Interviewer: How does the starting design, a nanobody, sit on its target, a DUF2442 domain-containing protein from Cyclobacterium?

Target sequence: MSTLTDKKINRAKKVWFTEERLYVLLEDGREIGTPIEWFPKLRHASKEHLNNWRLIGGGIGIHWEGLDEDLSVNGLLK

Starting nanobody: QVQLVESGGGLVQAGGSLRLSCAVSGRTDSVLAVGWFRQAPGKEREFVAGIRRFLGTTYVADSAKGRFTISRDNAKNSVYLQMDSLKPEDTALYYCAAAFRFNVDTVGLPSAYDYWGQGTQVTVSS

Modelled complex:
Amino acid sequence: MSTLTDKKINRAKKVWFTEERLYVLLEDGREIGTPIEWFPKLRHASKEHLNNWRLIGGGIGIHWEGLDEDLSVNGLLK
Amino acid sequence: QVQLVESGGGLVQAGGSLRLSCAVSGRTDSVLAVGWFRQAPGKEREFVAGIRRFLGTTYVADSAKGRFTISRDNAKNSVYLQMDSLKPEDTALYYCAAAFRFNVDTVGLPSAYDYWGQGTQVTVSS
């Protein structure tokens, strides 16, 4: 008999943008598209600032250095 | 489905110290920031200090700068508020709160926080 951990931690692999959406590729291959309007600092940012992101917590979150904004992957899935 | 439990409050003389703890449990993989707020009788809830979970950057309100230090222990899912040089005006109910995103412009706003603890009382006697 074994005890299984059934909680998954969703982790981002990379991020990109269209004019209207933030996209996140997850480590399991899913892509999430979210309206960029939900994130005013991202919506109003230059493309240079939008592209200056990095993963935090091994992909639990995404940090934009020039905008000083963090988003959690699980927060986006809500 | 994030629970926050504060502890460490109590009665202390002016000039003394207390260390508050905030234990965070449940779906902690969504939490990116934790803040401490306080509310004295007849006053609005005010920001005291905040910390980013992964970057570790801290933010401290002007009324507490130089006296209060916020820290975290991510392995224990806990955040601490070290309060030194306490004054009677620090008397309040202290709450910790968790946020699913961080934005430097809203770190001090209660509306930016998604879950709240029940609070722990700090009373500073003169």

Designer: All three binding loops take part. Numbering each chain sequentially, without an antibody scheme, CDR1 meets the target around Ser72 and Asn74. In CDR2, Arg52 pairs with target Asp68 and Asp70, while Phe54 and Leu55 cover target Ile56. CDR3 runs along the target's strand from Asp68 to Ser72, hydrogen bonding through its backbone. The interfaces are computer models, and every effect on binding is predicted from them rather than measured.

Interviewer: What does R101Y do in CDR3?

Designer: Arg101 lies against target Phe39 and Leu71 and forms a salt bridge with Glu69. With tyrosine, predicted affinity rises, and this candidate becomes the parent, the design that further mutations build on. Tyr101 rests against the same residues and hydrogen bonds to Glu69. Its ring probably suits the hydrophobic patch better than a charged side chain does.

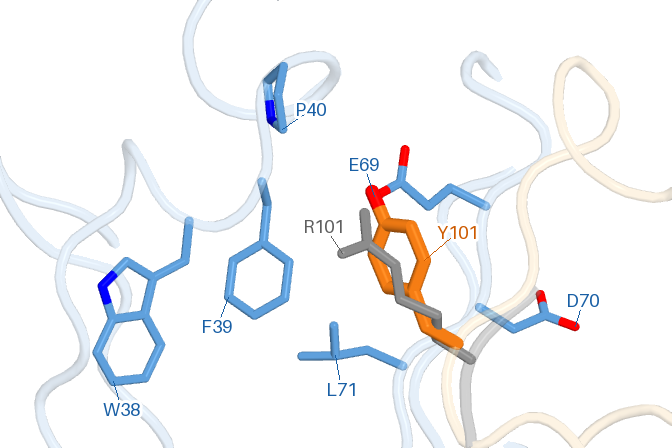
R101Y near target Phe39, Glu69 and Leu71, with the old side chain gray, the new one orange and target residues blue. These views use one predicted model apiece and draw its polar contacts as dashes; a bond that most other predictions lack is treated as absent in the text.

Interviewer: What about R52Q+F102W?

Designer: Arg52 hydrogen bonds to target His63 besides pairing with the aspartates, and Phe102 lies on target Asp70, bonded backbone to backbone. The modelled interaction gets much weaker, and no reliable pose emerges. Losing a positive charge beside acidic residues is a plausible cause, but the bulkier tryptophan could also contribute.

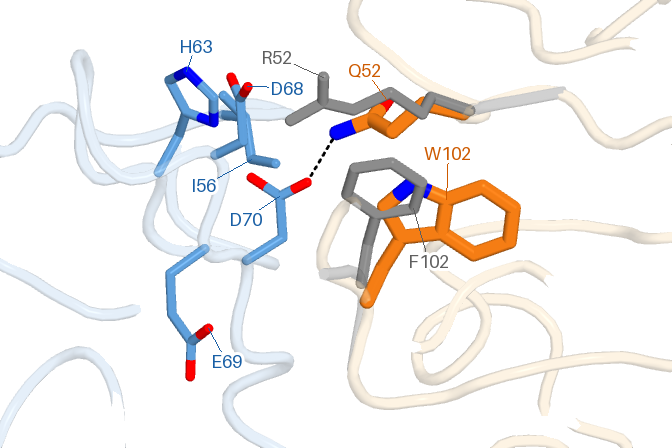
R52Q+F102W with target His63, Asp68 and Asp70.

Interviewer: How does D29E+L55S+Y101F compare with the parent?

Designer: Asp29 hydrogen bonds to target Asn74, Leu55 touches target Ile56, and Tyr101 bonds to target Glu69. The combination is predicted to be neutral, so the parent stays. Glu29 keeps its bond and reaches target Ile9, Ser55 makes no lasting contact, and Phe101 meets target Phe39, Leu71, Gly75 and Leu76. Binder Asn103 picks up target Lys41 and Glu69. Gains may offset losses, and the tyrosine hydroxyl seems dispensable in this setting.

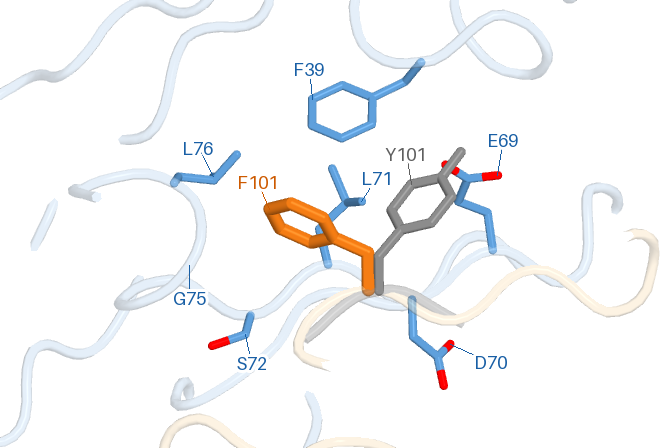
Y101F among target Phe39, Leu71, Gly75 and Leu76.

Interviewer: And S30N+F100V?

Designer: Ser30 and Phe100 both make backbone hydrogen bonds with target Ser72, and Phe100 also leans on target Gly75 and Lys78. Predicted affinity falls sharply. Asn30 only grazes target Ser72, Asn74 and Gly75, and Val100 hardly reaches Ser72. Either mutation may unseat the loops from this end of the strand.

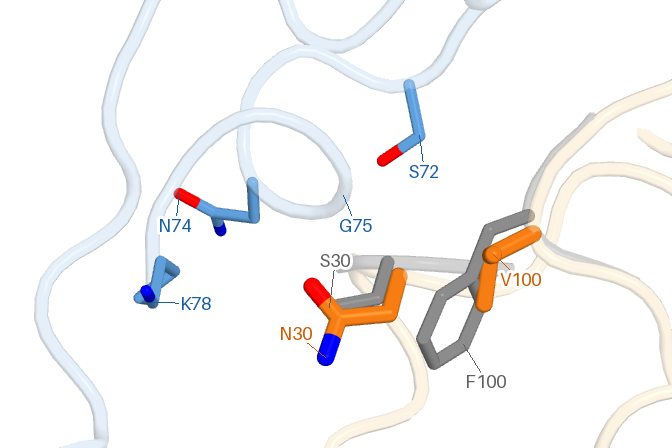
S30N+F100V beside target Ser72, Asn74, Gly75 and Lys78.

Interviewer: What happens with R27L+R52V+Y101L?

Designer: Arg27 in CDR1 just brushes target Asn74, Arg52 holds the target's aspartates, and Tyr101 covers target Phe39 and Leu71. This set is computed to be strongly unfavorable, with no dependable placement of the nanobody. Removing the Arg52 salt bridges is again a suspect, though its effect cannot be separated from the others.

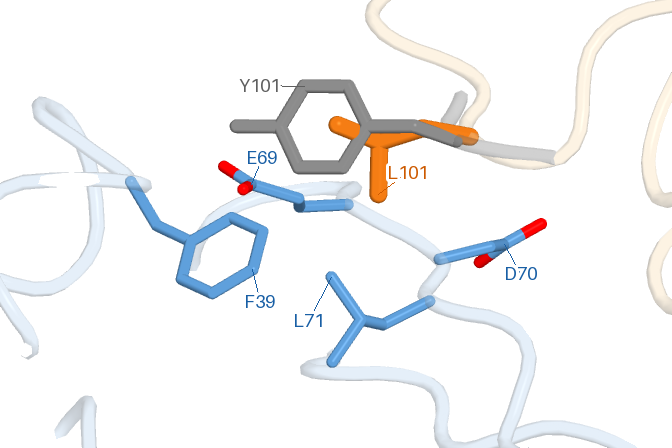
Y101L laid onto the parent's pose, near target Phe39, Glu69 and Leu71.

Interviewer: Where does L55W+D114N lead?

Designer: Leu55 touches target Ile56, and Asp114 in CDR3 forms a salt bridge with target Lys78. Predicted affinity decreases. Trp55 lies against target Arg54 and His63 instead, and Asn114 has no stable partner. Binder Asn103 gains target Lys41 and Glu69, but Arg52 loses its bond to target His63 and Val104 leaves target Asp68. The large indole may disturb its neighbors, and the lost salt bridge could matter too.

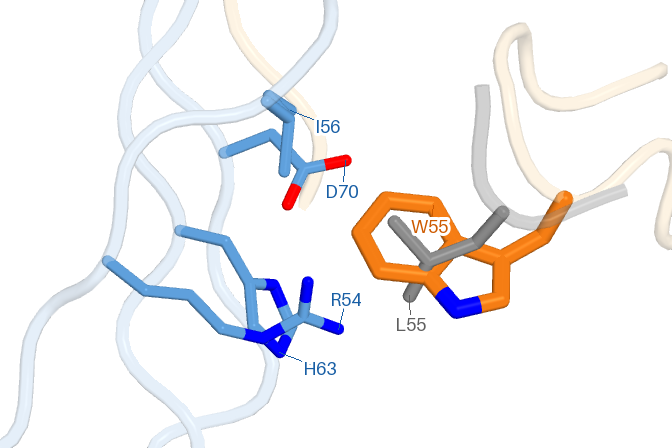
L55W with target Arg54, Ile56 and His63.

Interviewer: What about N103F+D114N?

Designer: In the parent, Asn103 only skims target Lys41, Asp68 and Glu69, while Asp114 pairs with target Lys78. The modelled interaction gets stronger, and both mutations join R101Y in the new parent. Phe103 settles against target Glu69 and Leu71, binder Leu32 gains target Gly61, and Asn114 again makes no lasting contact. The ring probably fills underused space beside the strand, although neither mutation appears alone.

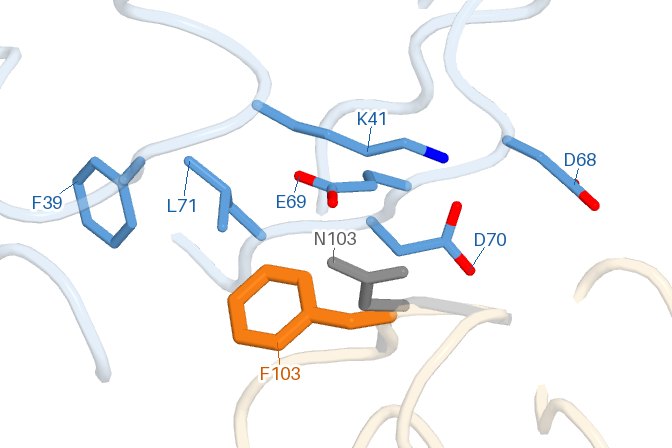
N103F near target Phe39, Lys41, Glu69 and Leu71.

Interviewer: How does R27I+L55M fare?

Designer: Here Arg27 hydrogen bonds to the backbone of target Lys8, and Leu55 contacts target Ile56 and His63. The pair is predicted to be deleterious. Ile27 has no consistent contact, Met55 trades target Ile56 for Arg54, and binder Leu32 loses target Gly61. The missing hydrogen bond or the shifted packing could be responsible.

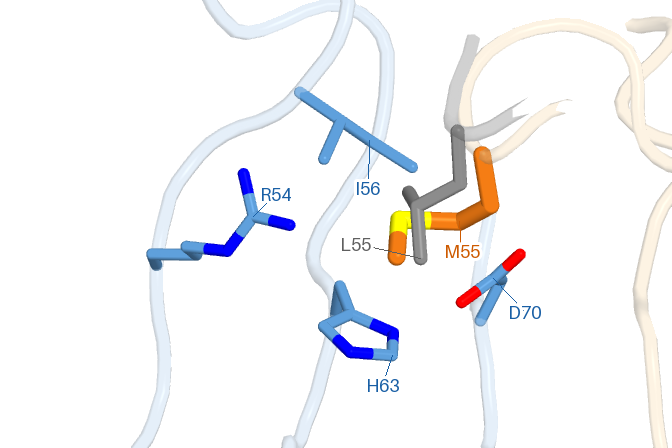
L55M beside target Arg54, Ile56 and His63.

Interviewer: And Y115E?

Designer: Tyr115, in CDR3, has no persistent contact with the target. Predicted affinity is essentially unchanged, and the parent is kept. Glu115 finds no partner either, while binder Tyr101 gains target Leu76 and Leu32 loses target Gly61. The position seems to lie outside the working interface.

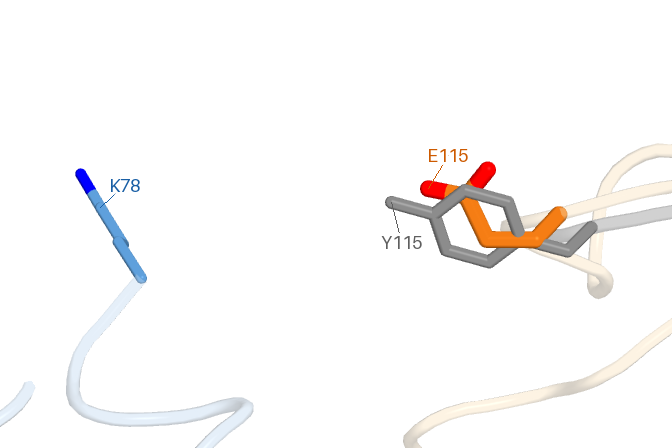
Y115E shown with target Lys78.

Interviewer: What comes of D29Y+L32R+F100G?

Designer: Asp29 bonds to target Asn74, Leu32 in CDR1 sits against target Gly61, Asp70, Leu71 and Ser72, and Phe100 engages target Ser72, Gly75 and Lys78. Predicted affinity falls steeply, and the pose becomes uncertain. Arginine may fit poorly in leucine's place, and glycine removes a ring while loosening the backbone, but no single mutation can be blamed.

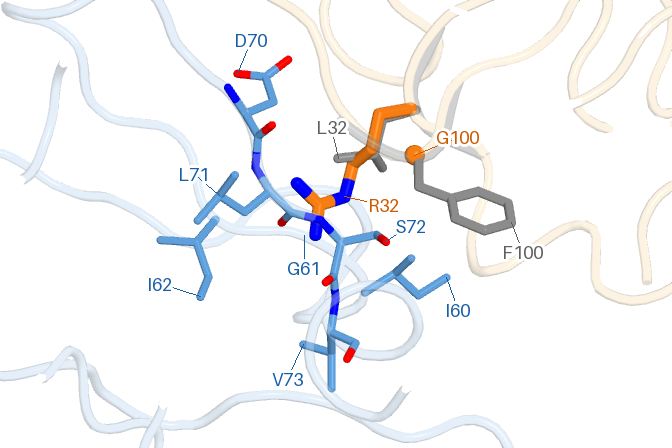
L32R+F100G laid onto the parent's pose, with target Gly61, Asp70, Leu71 and Ser72.

Interviewer: What does L32Y+L55F+D105E do?

Designer: Leu32 faces the target's strand, Leu55 meets target Ile56 and His63, and Asp105 in CDR3 forms a salt bridge with target Lys41. The candidate is computed to be highly unfavorable. There is no trustworthy pose to read contacts from, so crowding by the new rings is only a possibility.

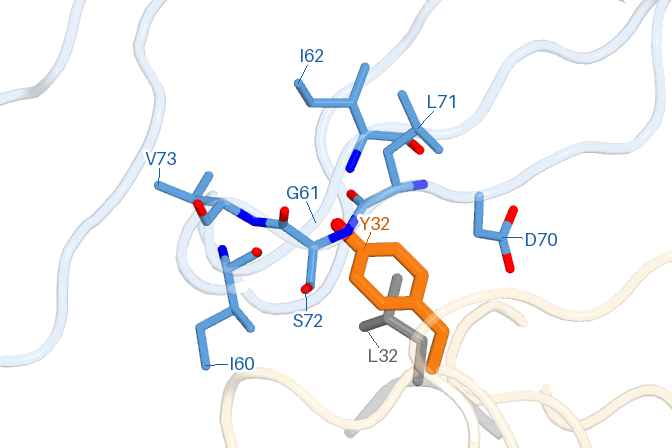
L32Y laid onto the parent's pose, near target Gly61, Asp70 and Ser72.

Interviewer: How about F103Y alone?

Designer: Phe103 rests on target Glu69 and Leu71. Adding the hydroxyl makes the modelled interaction much weaker. Tyr103 keeps Glu69 but loses Leu71, and binder Leu32, Leu55 and Val104 lose target Gly61, Ile56 and Asp68, respectively. The site may have no room for a polar tip, forcing a shift that spreads across the interface.

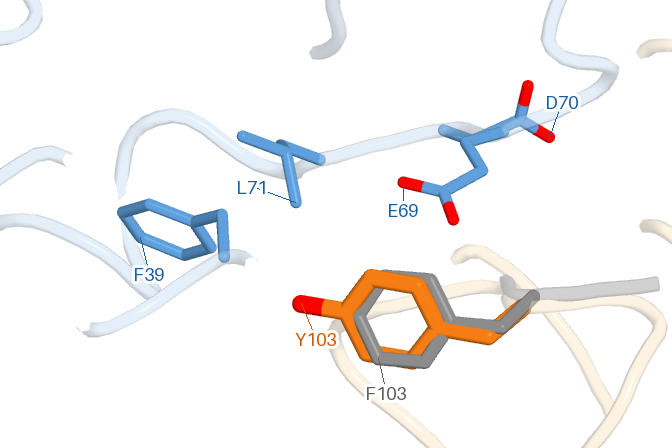
F103Y with target Phe39, Glu69 and Leu71.

Interviewer: And F54L+F102H?

Designer: Phe54 covers target Ile56, Gly57 and Ile60, and Phe102 lies along target Asp70. Predicted affinity decreases greatly, leaving no convincing pose. Leucine may cover that hydrophobic patch less well than a flat ring, and the histidine may add a cost of its own.

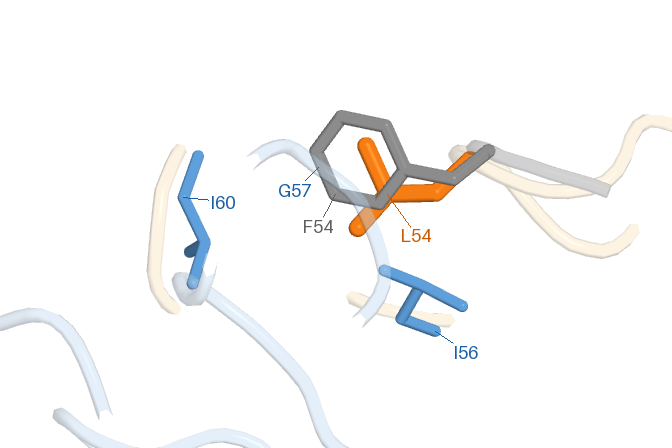
F54L beside target Ile56, Gly57 and Ile60.

Interviewer: What happens with F103L?

Designer: This replaces the ring that touches target Glu69 and Leu71, and it is predicted to be strongly deleterious. Leu103 retains only Glu69, and binder Leu32 loses target Gly61. Since tyrosine and leucine both give up target Leu71, the site appears to need phenylalanine's reach and shape as well as its nonpolar character.

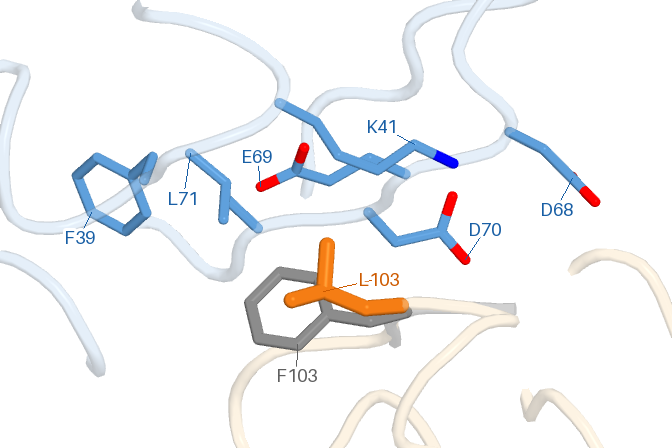
F103L near target Phe39, Glu69 and Leu71.

Interviewer: What about L32D?

Designer: Leu32 nestles against target Gly61 and the stretch from Asp70 to Ser72. With aspartate, predicted affinity falls a long way, and the nanobody has no well-defined position. A negative charge here would probably be partly buried and repelled by target Asp70.

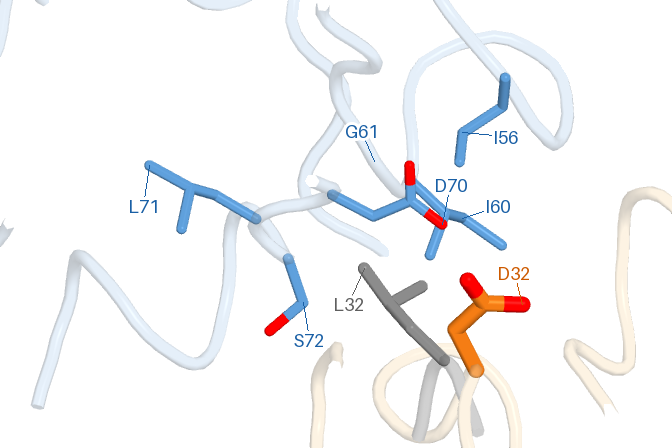
L32D laid onto the parent's pose, with target Gly61, Asp70, Leu71 and Ser72.

Interviewer: How does R52N+F100V turn out?

Designer: Arg52 engages target His63, Asp68 and Asp70, while Phe100 bonds to target Ser72 and touches Gly75 and Lys78. The modelled interaction gets far weaker, with no reliable pose. Asparagine cannot supply the positive charge, and valine lacks the ring's reach. Both explanations fit the earlier candidates, though neither is isolated.

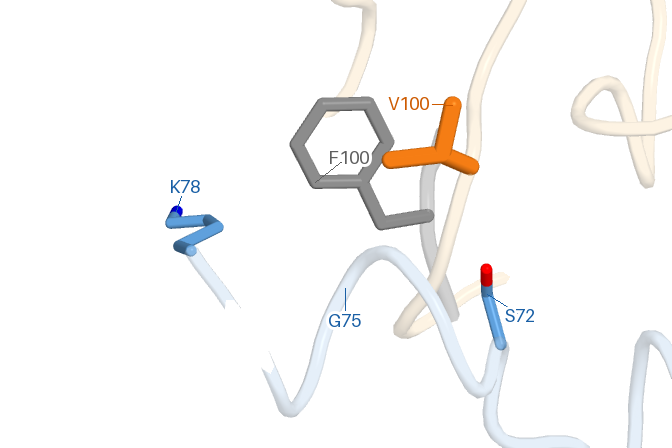
F100V beside target Ser72, Gly75 and Lys78.

Interviewer: And L32S+F102R?

Designer: Leu32 and Phe102 both contact target Asp70, with Leu32 extending to Gly61, Leu71 and Ser72. The pair is computed to be very unfavorable, and the binding geometry is unresolved. Although arginine might seem suited to an acidic strand, both mutations remove hydrophobic surface, which may count for more here.

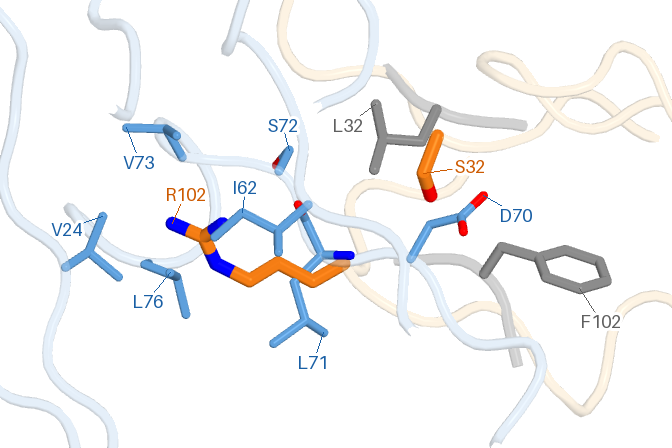
L32S+F102R laid onto the parent's pose, near target Asp70, Leu71 and Ser72.

Interviewer: What does F102H do by itself?

Designer: Phe102 lies on target Asp70 and shares a backbone hydrogen bond with it. Predicted affinity decreases. His102 keeps both interactions, and only the contact between binder Leu32 and target Gly61 disappears, so the contacts explain little. The decline is smaller than with F54L+F102H, suggesting that F54L contributes to that larger loss.

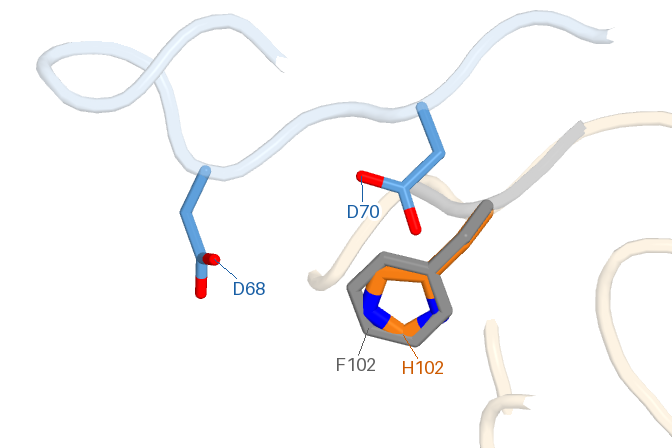
F102H with target Asp68 and Asp70.

Interviewer: What about L32V+L55V+V104L?

Designer: Leu32 touches target Gly61 and Asp70 through Ser72, Leu55 meets target Ile56 and His63, and Val104 in CDR3 rests on target Asp68. Predicted affinity increases, and the candidate becomes the parent. Val32 keeps target Asp70 and Ser72, Val55 keeps His63, and Leu104 stays on Asp68. Binder Arg52 and Phe102 now press against target Asp68 too, and Tyr101 reaches target Leu76, though Asp105 loses its salt bridge to target Lys41. The smaller valines may let the loops settle closer, but the credit belongs to the set.

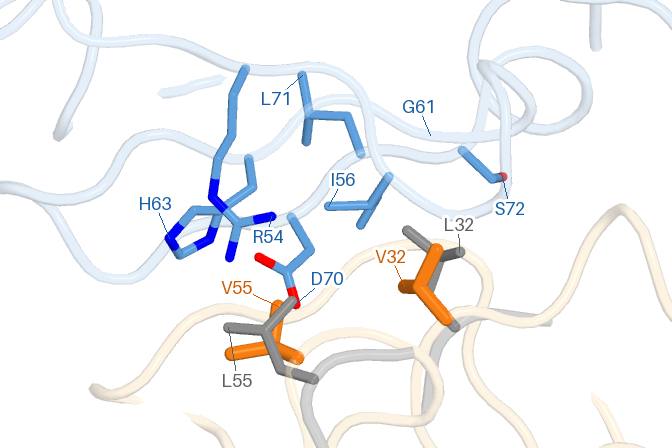
L32V+L55V with target Ile56, His63, Asp70 and Ser72.

Interviewer: Which design comes out best overall?

Designer: That candidate, which carries L32V+L55V+R101Y+N103F+V104L+D114N. Its predicted affinity is far above the starting design's, and its interface is modelled with confidence.

Final sequence: QVQLVESGGGLVQAGGSLRLSCAVSGRTDSVVAVGWFRQAPGKEREFVAGIRRFVGTTYVADSAKGRFTISRDNAKNSVYLQMDSLKPEDTALYYCAAAFYFFLDTVGLPSAYNYWGQGTQVTVSS

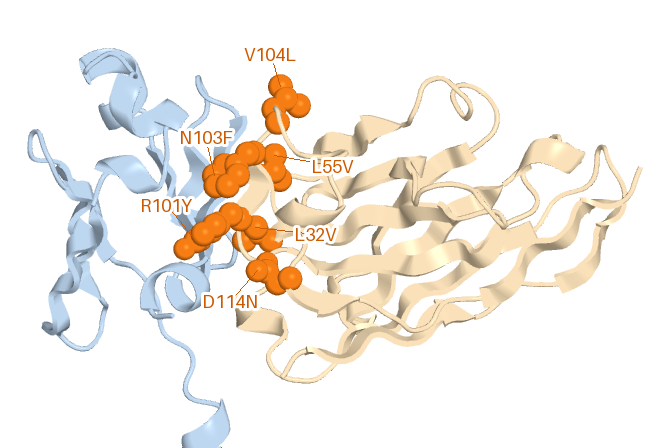
The whole final complex, with the target pale blue, the binder pale orange and side chains that differ from the start as orange spheres.

Interviewer: So what does this target want from a binder?

Designer: The predictions favor a CDR3 that lies along the target's strand, with binder Phe100 and Phe102 bonded to the backbones of target Ser72 and Asp70. They favor aromatic rings over target Phe39 and Leu71: tyrosine, or perhaps phenylalanine, at binder position 101, and phenylalanine at 103. In CDR2, they support keeping Arg52 against target Asp68 and Asp70, and Phe54 on target Ile56 and Ile60, although that evidence comes from combined mutations. Modest aliphatic side chains suit binder positions 32, 55 and 104, while Arg27, Asp29 and Ser30 supply hydrogen bonds from CDR1.

The clearest things to avoid in the binder are aspartate at 32, tyrosine or leucine at 103 and, less severely, histidine at 102. With less certainty, the predictions also disfavor bulky or polar residues at 32, larger ones at 55, and losing Arg52 or the rings at 54 and 100. The salt bridges to target Lys41 and Lys78 appear expendable when packing along the strand improves.